Engineer: The target is photoactive yellow protein from Burkholderiales: MNNELLAFDTPGLCATLNALPAEELDALPYGVIGFDASGHIQRYNAHESKAAMFDPKVVVGQHVFVELAPCFNNYLVATRFEDAAAANEALDETMPYVLTFRMRPTRVQVRLLAQPEASLRFILVLRTPAPAKA

The starting binder is a nanobody, numbered sequentially along its chain, as is the target: EVQLVESGGGVVQPGGSLRLSCAASGFTDSSPSMYWYRQAAGIERELIARILMDGRTDYVDSVKGRFTISRDNSENTMYLQMNSLRAEDTGLYYCAKRNVEPGQYSELIWGQGTLVTVSS

Predicted starting complex, target first:
């Protein structure tokens, strides 16, 4: 997958990711966690599977904030999804973040995506350094 | 500190039954997802059954209808009832459980395995 339309920072990516087949999600060079309005994971792509060492078959159906990633269960991530949903508003926020996995902190960029019309919400995880800017 | 211990493996004839147990200790979360894997000689470990936090269960096609996963939360124990066993079910059976800690990405904890041999 070498499509610039699917770059980590592409505008309007929430709708696009909602429509992508699993095999195209698996080709993306960043982590994709897609979950429904109740917080249950529906999409977990190969990039994230390899990085977190979880088989997608283990992950799908689990609660993203309670089971998979308590590191996102806070005011920076989980609450923002809750607030956007309560306000019936879209969410598209990118921020630096620290993932703690097996007691190891890892610096990443996360992108939070939701919109009222889309069935899935997303947390995207980019483990490379932030793009260089002047 | 967290630990999973499988038991109940053994030798059984084709068509027979076994019940495996997986005892969990040291976990601070309640009723998180648990899994059964099996590993035949020379093959990668494969997921065969899971039970989710809300009690939903899933099985691979090769065991569906023959194996039943269940969980007893009062004893922190998961079971795998294996009926109509076949020679291809021979292997080392592992349980796995998600370890959920605040502020961290979760991880999967493995037991040591229990051997099931199906032979005539």
């Amino acid at each position: 997958m070498n499509n610039e339309l699917l770059a980590f920072d592409t505008p309007g990516l929430c709708a696009t990711l909602n429509a992508l087949p699993a095999e195209e999600l698996d080709a993306l060079p960043y982590g994709v966690i897609g979950f429904d309005a109740s917080g249950h994971i529906q999409r977990y792509n190969a990039h994230e599977s390899k990085a977190a060492m979880f088989d997608p078959k283990v992950v799908v159906g689990q609660h993203v904030f309670v089971e998979l990633a308590p590191c996102f269960n806070n005011y920076l991530v989980a609450t923002r999804f809750e607030d956007a949903a309560a306000a019936n508003e879209a969410l598209d926020e990118t921020m630096p973040y620290v993932l703690t996995f097996r007691m190891r902190p890892t610096r990443v960029q996360v992108r939070l995506l939701a919109q009222p019309e889309a069935s899935l919400r997303f947390i995207l995880v980019l483990r490379t350094p932030a793009p260089a800017k002047a | 500190e967290v630990q999973l211990v499988e038991s109940g493996g053994g030798v059984v004839q084709p068509g027979g039954s076994l019940r495996l147990s997986c005892a969990a200790s040291g976990f601070t979360d309640s009723s998180p997802s648990m899994y059964w894997y099996r590993q035949a000689a020379g093959i990668e470990r494969e997921l065969i059954a899971r039970i989710l936090m809300d009690g939903r269960t899933d099985y691979v096609d090769s065991v569906k209808g023959r194996f039943t996963i269940s969980r007893d939360n009062s004893e922190n124990t998961m079971y795998l009832q294996m009926n109509s066993l076949r020679a291809e079910d021979t292997g080392l059976y592992y349980c796995a459980k998600r370890n959920v800690e605040p502020g961290q990405y979760s991880e999967l904890i493995w037991g040591q395995g229990t051997l099931v041999t199906v032979s005539s």

Analyst: Every structure and binding outcome here comes from prediction rather than measurement.

Engineer: Does the candidate with binder substitutions Y35Q and S106N show enhanced affinity over the starting design?

Analyst: No, predicted affinity is diminished, so the starting design remains the current lead. In CDR1, Y35 rests on target V58 and hydrogen-bonds to its backbone and to Q62. In CDR3, S106 bonds to the target backbone at E67 and L68. The candidate has no reliable pose, but glutamine may miss the ring's packing, and asparagine may crowd serine's place.

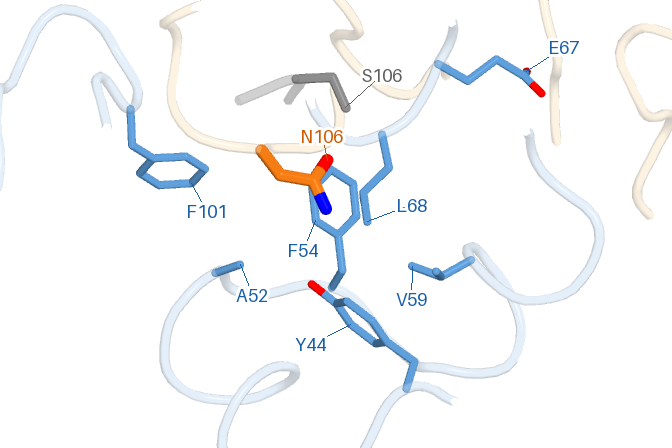
S106N on the earlier pose, with the old side chain gray, the new one orange, and target residues including E67 and L68 blue. Throughout, dashed lines are the polar contacts of just the one model drawn; a bond that most other predictions lack is treated as absent in the text.

Engineer: With R50F and M53Q in CDR2, is binding tightened or loosened?

Analyst: Greatly loosened, by the look of the prediction. R50 hydrogen-bonds to the target backbone at K57 and V60, while M53 lies against target V66 and E67. Phenylalanine cannot donate those bonds, and glutamine is more polar than methionine, so either could be responsible.

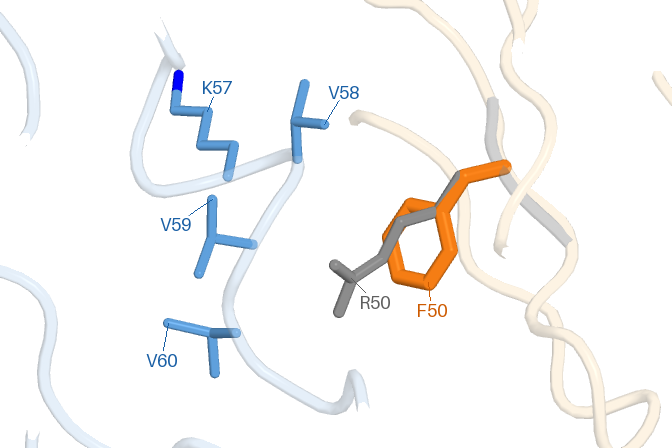
R50F on the earlier pose, beside target K57 through V60.

Engineer: My colleague thinks Y105L with E107L, both in CDR3, binds more poorly than the current lead. Is that true?

Analyst: Yes, predicted binding is far poorer. Y105 nestles among target A52, F54, L68, A69, C71 and F101, and hydrogen-bonds to Y44 and E48. Binder E107 forms a salt bridge with target R102. The leucines supply no ring, hydroxyl or charge, which probably leaves this patch poorly matched.

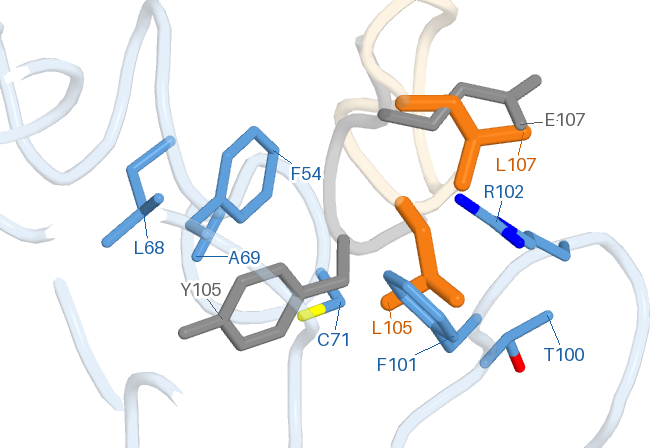
Y105L and E107L on the earlier pose, near target F54, L68, F101 and R102.

Engineer: Would S33F in CDR1, together with Y105G, help or hurt the interaction?

Analyst: Hurt, and badly, according to the model. The small S33 hydrogen-bonds to target Q62 and E67, which a phenylalanine side chain cannot do. Glycine at 105 presumably leaves the tyrosine's pocket empty.

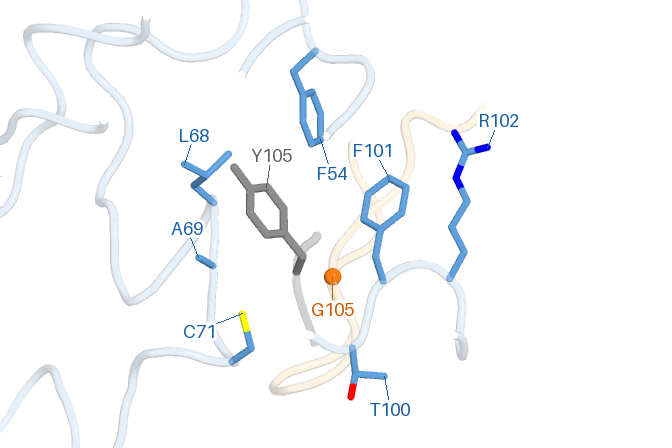
Y105G on the earlier pose, among target F54, L68, C71 and F101.

Engineer: Assess whether R98I with E107Q, both in CDR3, damages binding.

Analyst: It doesn't; predicted binding improves greatly, and this becomes the current lead. R98 lay against target F54 and E67 and hydrogen-bonded to Q62 and the V58 backbone. I98 instead presses against F54, V58 and Q62, suggesting that this partly greasy patch suits a compact hydrophobe. Q107 still touches target R102, without the salt bridge.

Elsewhere, binder S31 gains a hydrogen bond to target E67, and binder Y37 gains one to target D55 along with packing against V58. Binder S33 loses its bond to Q62. Neither substitution can take the credit alone.

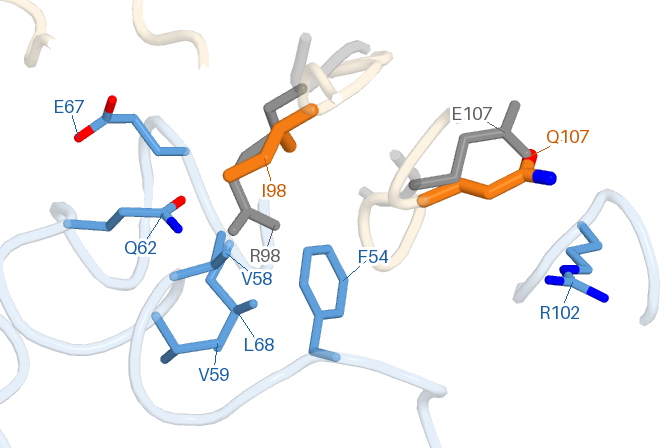
R98I and E107Q, with target F54, V58, Q62 and R102.

Engineer: Do G103F and L108F in CDR3 enhance affinity over this new lead?

Analyst: No, computed affinity is sharply diminished. G103 only grazes target P70, C71 and T100, while L108 sits against target F54 and V58. No trustworthy pose emerges, but the rings may be too bulky, or the loop may need glycine's flexibility.

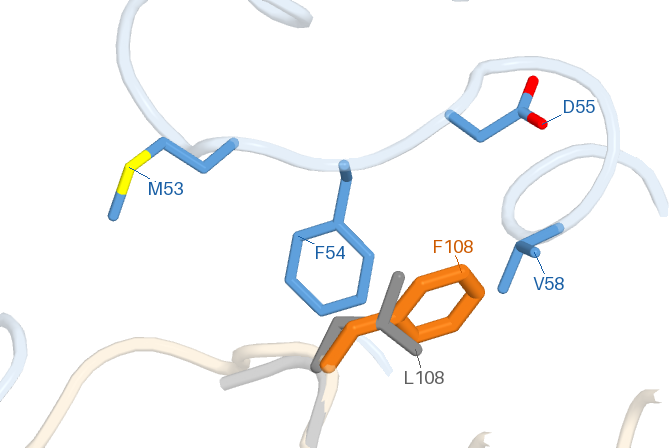
L108F on the earlier pose, beside target F54, D55 and V58.

Engineer: With Q104I and Y105I in CDR3, is binding tightened or loosened?

Analyst: Much loosened, in the model. Q104 touches target T100 and hydrogen-bonds to the target backbone at C71 and M103. Isoleucine side chains cannot hydrogen-bond as glutamine and tyrosine do, and their branching may also disturb this stretch's backbone bonds to the target.

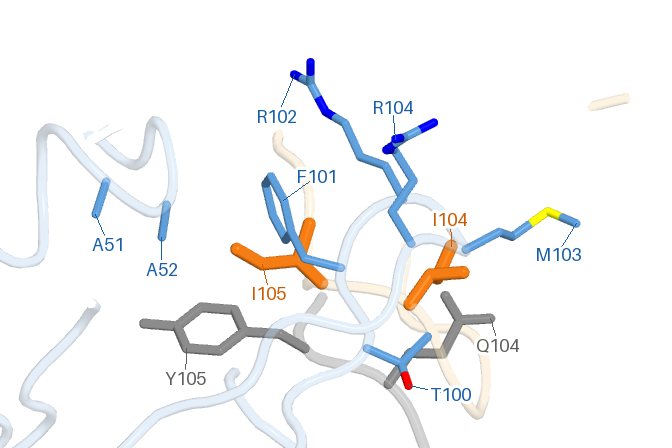
Q104I and Y105I on the earlier pose, near target A52 and T100 through M103.

Engineer: My colleague expects I98T with V100P, in CDR3, to bind more poorly. What is your opinion?

Analyst: The prediction agrees, by a wide margin. Threonine is smaller and more polar than I98, so it may cover target F54 and V58 less well. Binder V100 leans on target E67, and proline there could bend the loop unfavorably.

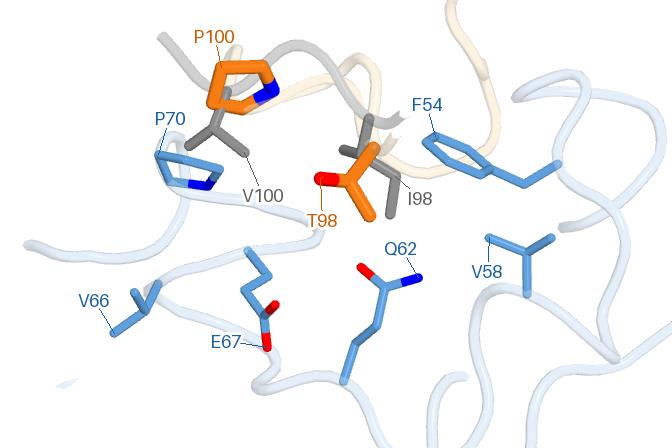
I98T and V100P on the earlier pose, with target F54, V58 and E67.

Engineer: Would I98H with G103F help or hurt?

Analyst: Hurt, with a large predicted loss. Histidine puts a polar ring where isoleucine meets target F54 and V58. G103F now appears in two losing candidates, but never alone, so its share is uncertain.

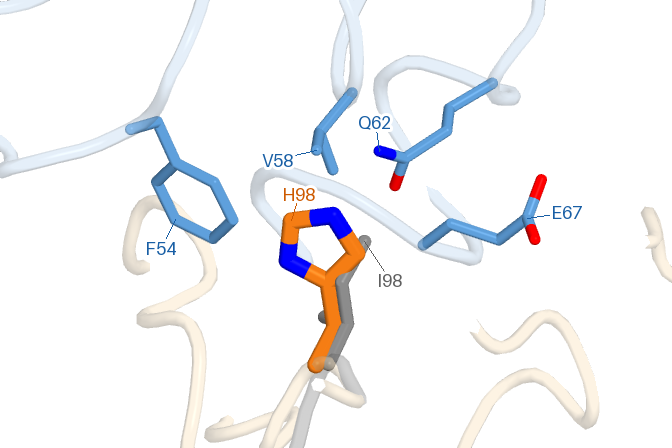
I98H on the earlier pose, near target F54, V58, Q62 and E67.

Engineer: Assess whether Y105Q with L108E damages binding.

Analyst: It does; modelled binding suffers heavily. Both original residues lie against target F54. Glutamine probably cannot fill the tyrosine's pocket, and glutamate brings a charge to the nonpolar surface of F54 and V58.

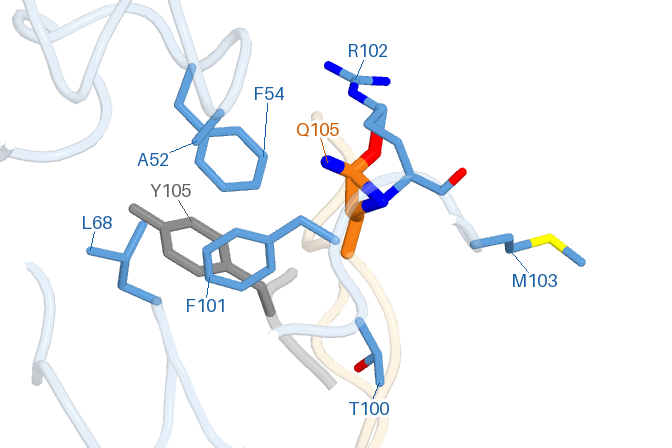
Y105Q, with target A52, F54, L68 and F101.

Engineer: Does Y35R, paired with P102E in CDR3, give enhanced affinity?

Analyst: No, expected affinity is much diminished. Arginine replaces the ring resting on target V58 with a flexible, charged chain. P102 merely brushes target P70, so any cost there may come through loop shape.

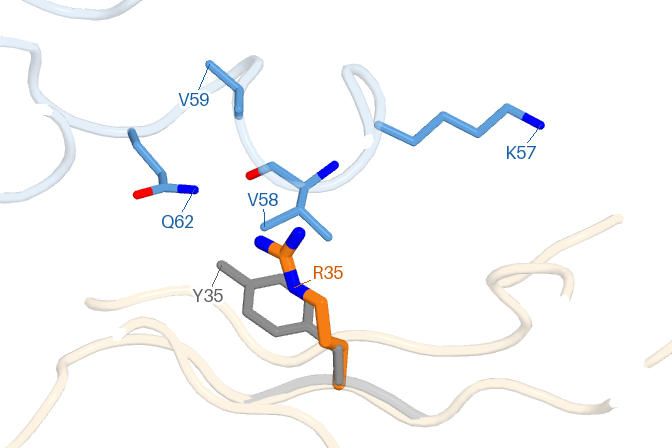
Y35R on the earlier pose, beside target K57, V58 and Q62.

Engineer: With N99Y and Q107E in CDR3, is binding tightened or loosened?

Analyst: Loosened considerably, as computed. N99 has no consistent target contact, and Q107E restores the glutamate that originally paired with target R102. The contacts don't explain this loss, and the reversion cannot be judged apart from the new tyrosine.

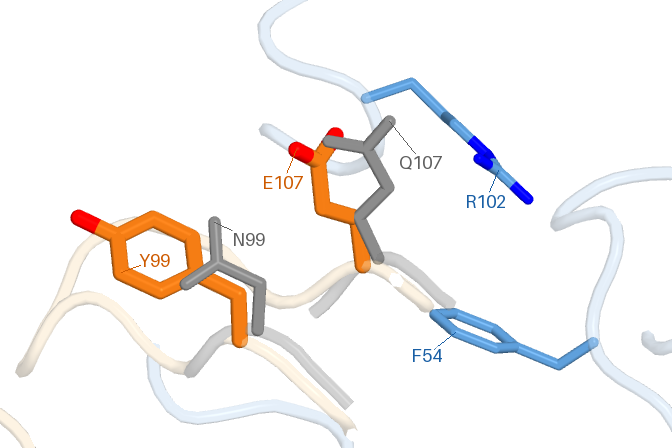
Q107E and N99Y, with target F54 and R102.

Engineer: Is it true, as my colleague suspects, that I98L with V100P binds more poorly?

Analyst: Yes, far more poorly in the prediction. Leucine keeps the hydrophobic character of I98, though its shape might fit target F54 and V58 less well. Proline again replaces the valine beside target E67, and could account for both this loss and the one with I98T.

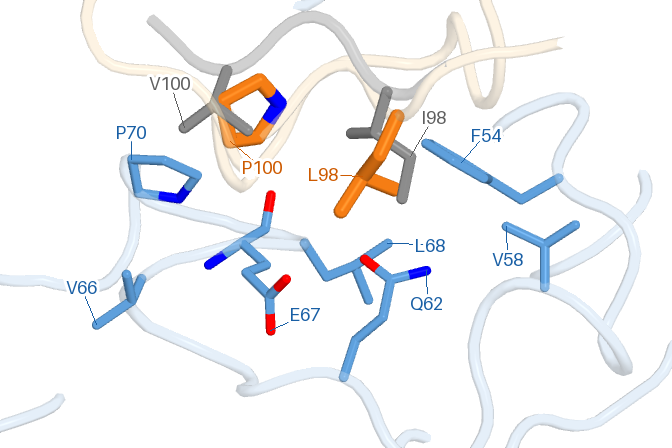
I98L and V100P on the earlier pose, near target F54, V58 and E67.

Engineer: Would G103A with L108Q help or hurt?

Analyst: Hurt; predicted binding falls steeply. Glutamine is a polar substitute for the leucine covering target F54 and V58. Alanine adds only a methyl group, but even that could matter if the loop depends on glycine's backbone freedom.

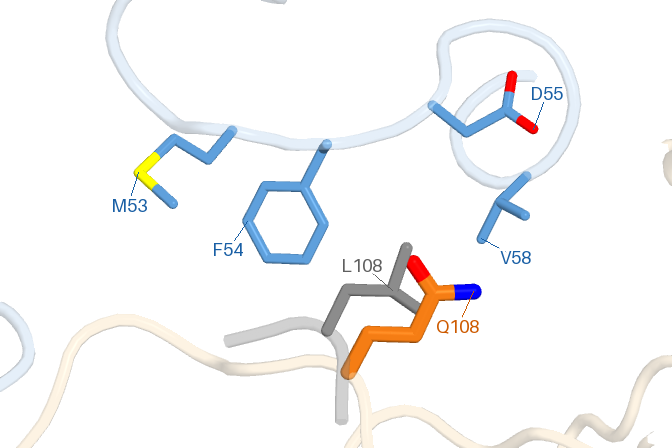
L108Q, with target M53, F54, D55 and V58.

Engineer: Assess whether E101I with S106D, both in CDR3, damages binding.

Analyst: It does; computed binding suffers greatly. E101 hardly reaches target P70, whereas S106 bonds to the target backbone at E67 and L68. Aspartate cannot donate a hydrogen bond as serine's hydroxyl does. Since the S106N candidate also loses, size may matter too.

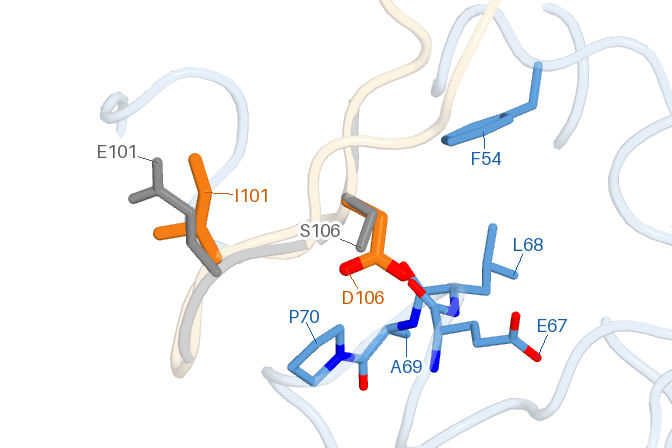
S106D and E101I on the earlier pose, near target E67, L68 and P70.

Engineer: Do D29N and P32G in CDR1 enhance affinity over the current lead?

Analyst: Yes, predicted affinity is enhanced, and both are carried forward. Neither old residue has a stable target contact, and N29 and G32 only skim target E67. Binder S33 gains a backbone hydrogen bond to E67, while the bonds from binder S31 to E67 and binder Y37 to target D55 disappear. Removing a negative charge near E67, or freeing the backbone, may help the loop settle.

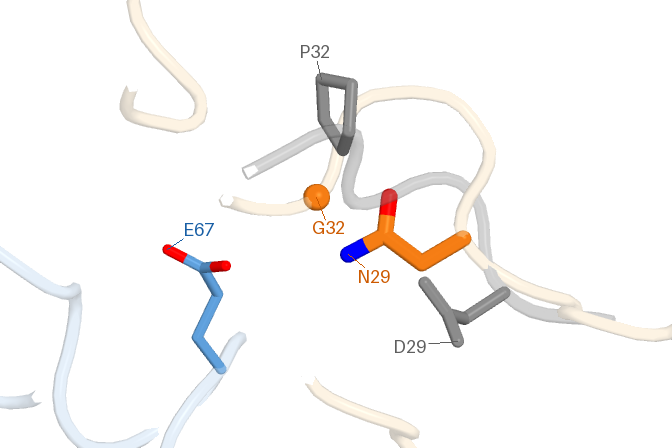
D29N and P32G, with target E67.

Engineer: With Y35R and Y105R, is binding tightened or loosened?

Analyst: Greatly loosened in the prediction, so the current lead stands. Y35 engages target V58 and Q62, while Y105 fills its pocket and bonds to target Y44 and E48. The arginines cannot be placed with confidence, but their charge probably suits these largely nonpolar surfaces poorly.

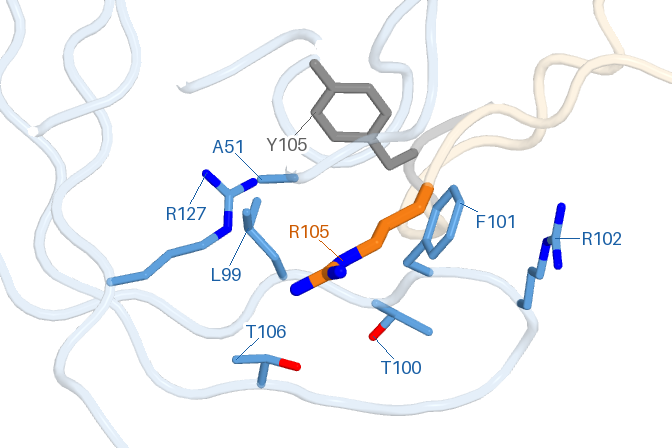
Y105R on the earlier pose, near target T100, F101 and R102.

Engineer: Which design comes out best overall?

Analyst: The one carrying D29N, P32G, R98I and E107Q. It is predicted to bind far better than the start, with moderate confidence in its interface: EVQLVESGGGVVQPGGSLRLSCAASGFTNSSGSMYWYRQAAGIERELIARILMDGRTDYVDSVKGRFTISRDNSENTMYLQMNSLRAEDTGLYYCAKINVEPGQYSQLIWGQGTLVTVSS

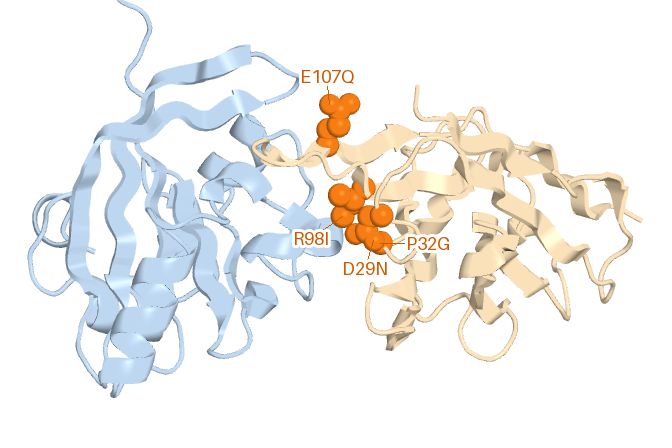
The final complex, with the target pale blue, the binder pale orange, and side chains that differ from the start as orange spheres.

Engineer: What does this target want from a binder?

Analyst: The predictions favor an interface carried largely by CDR3. Binder Y105 supplies a ring and hydroxyl for the pocket, flanked by Q104 and a small S106 that hydrogen-bond to the target backbone. Aliphatic I98 and L108 cover target F54 and V58, and neutral Q107 meets target F101 and R102.

In the other loops, they favor keeping binder Y35 against target V58 and Q62, and binder R50 as a donor to the target backbone. Around target E67, they favor a small, polar S33, nonpolar M53 and V100, and perhaps a less acidic, more flexible CDR1.

They disfavor candidates that replace Y105 or Y35, enlarge G103 or S106, put proline at 100, or make 108 polar or aromatic. Because every substitution comes paired with another, these preferences for individual positions remain inferences.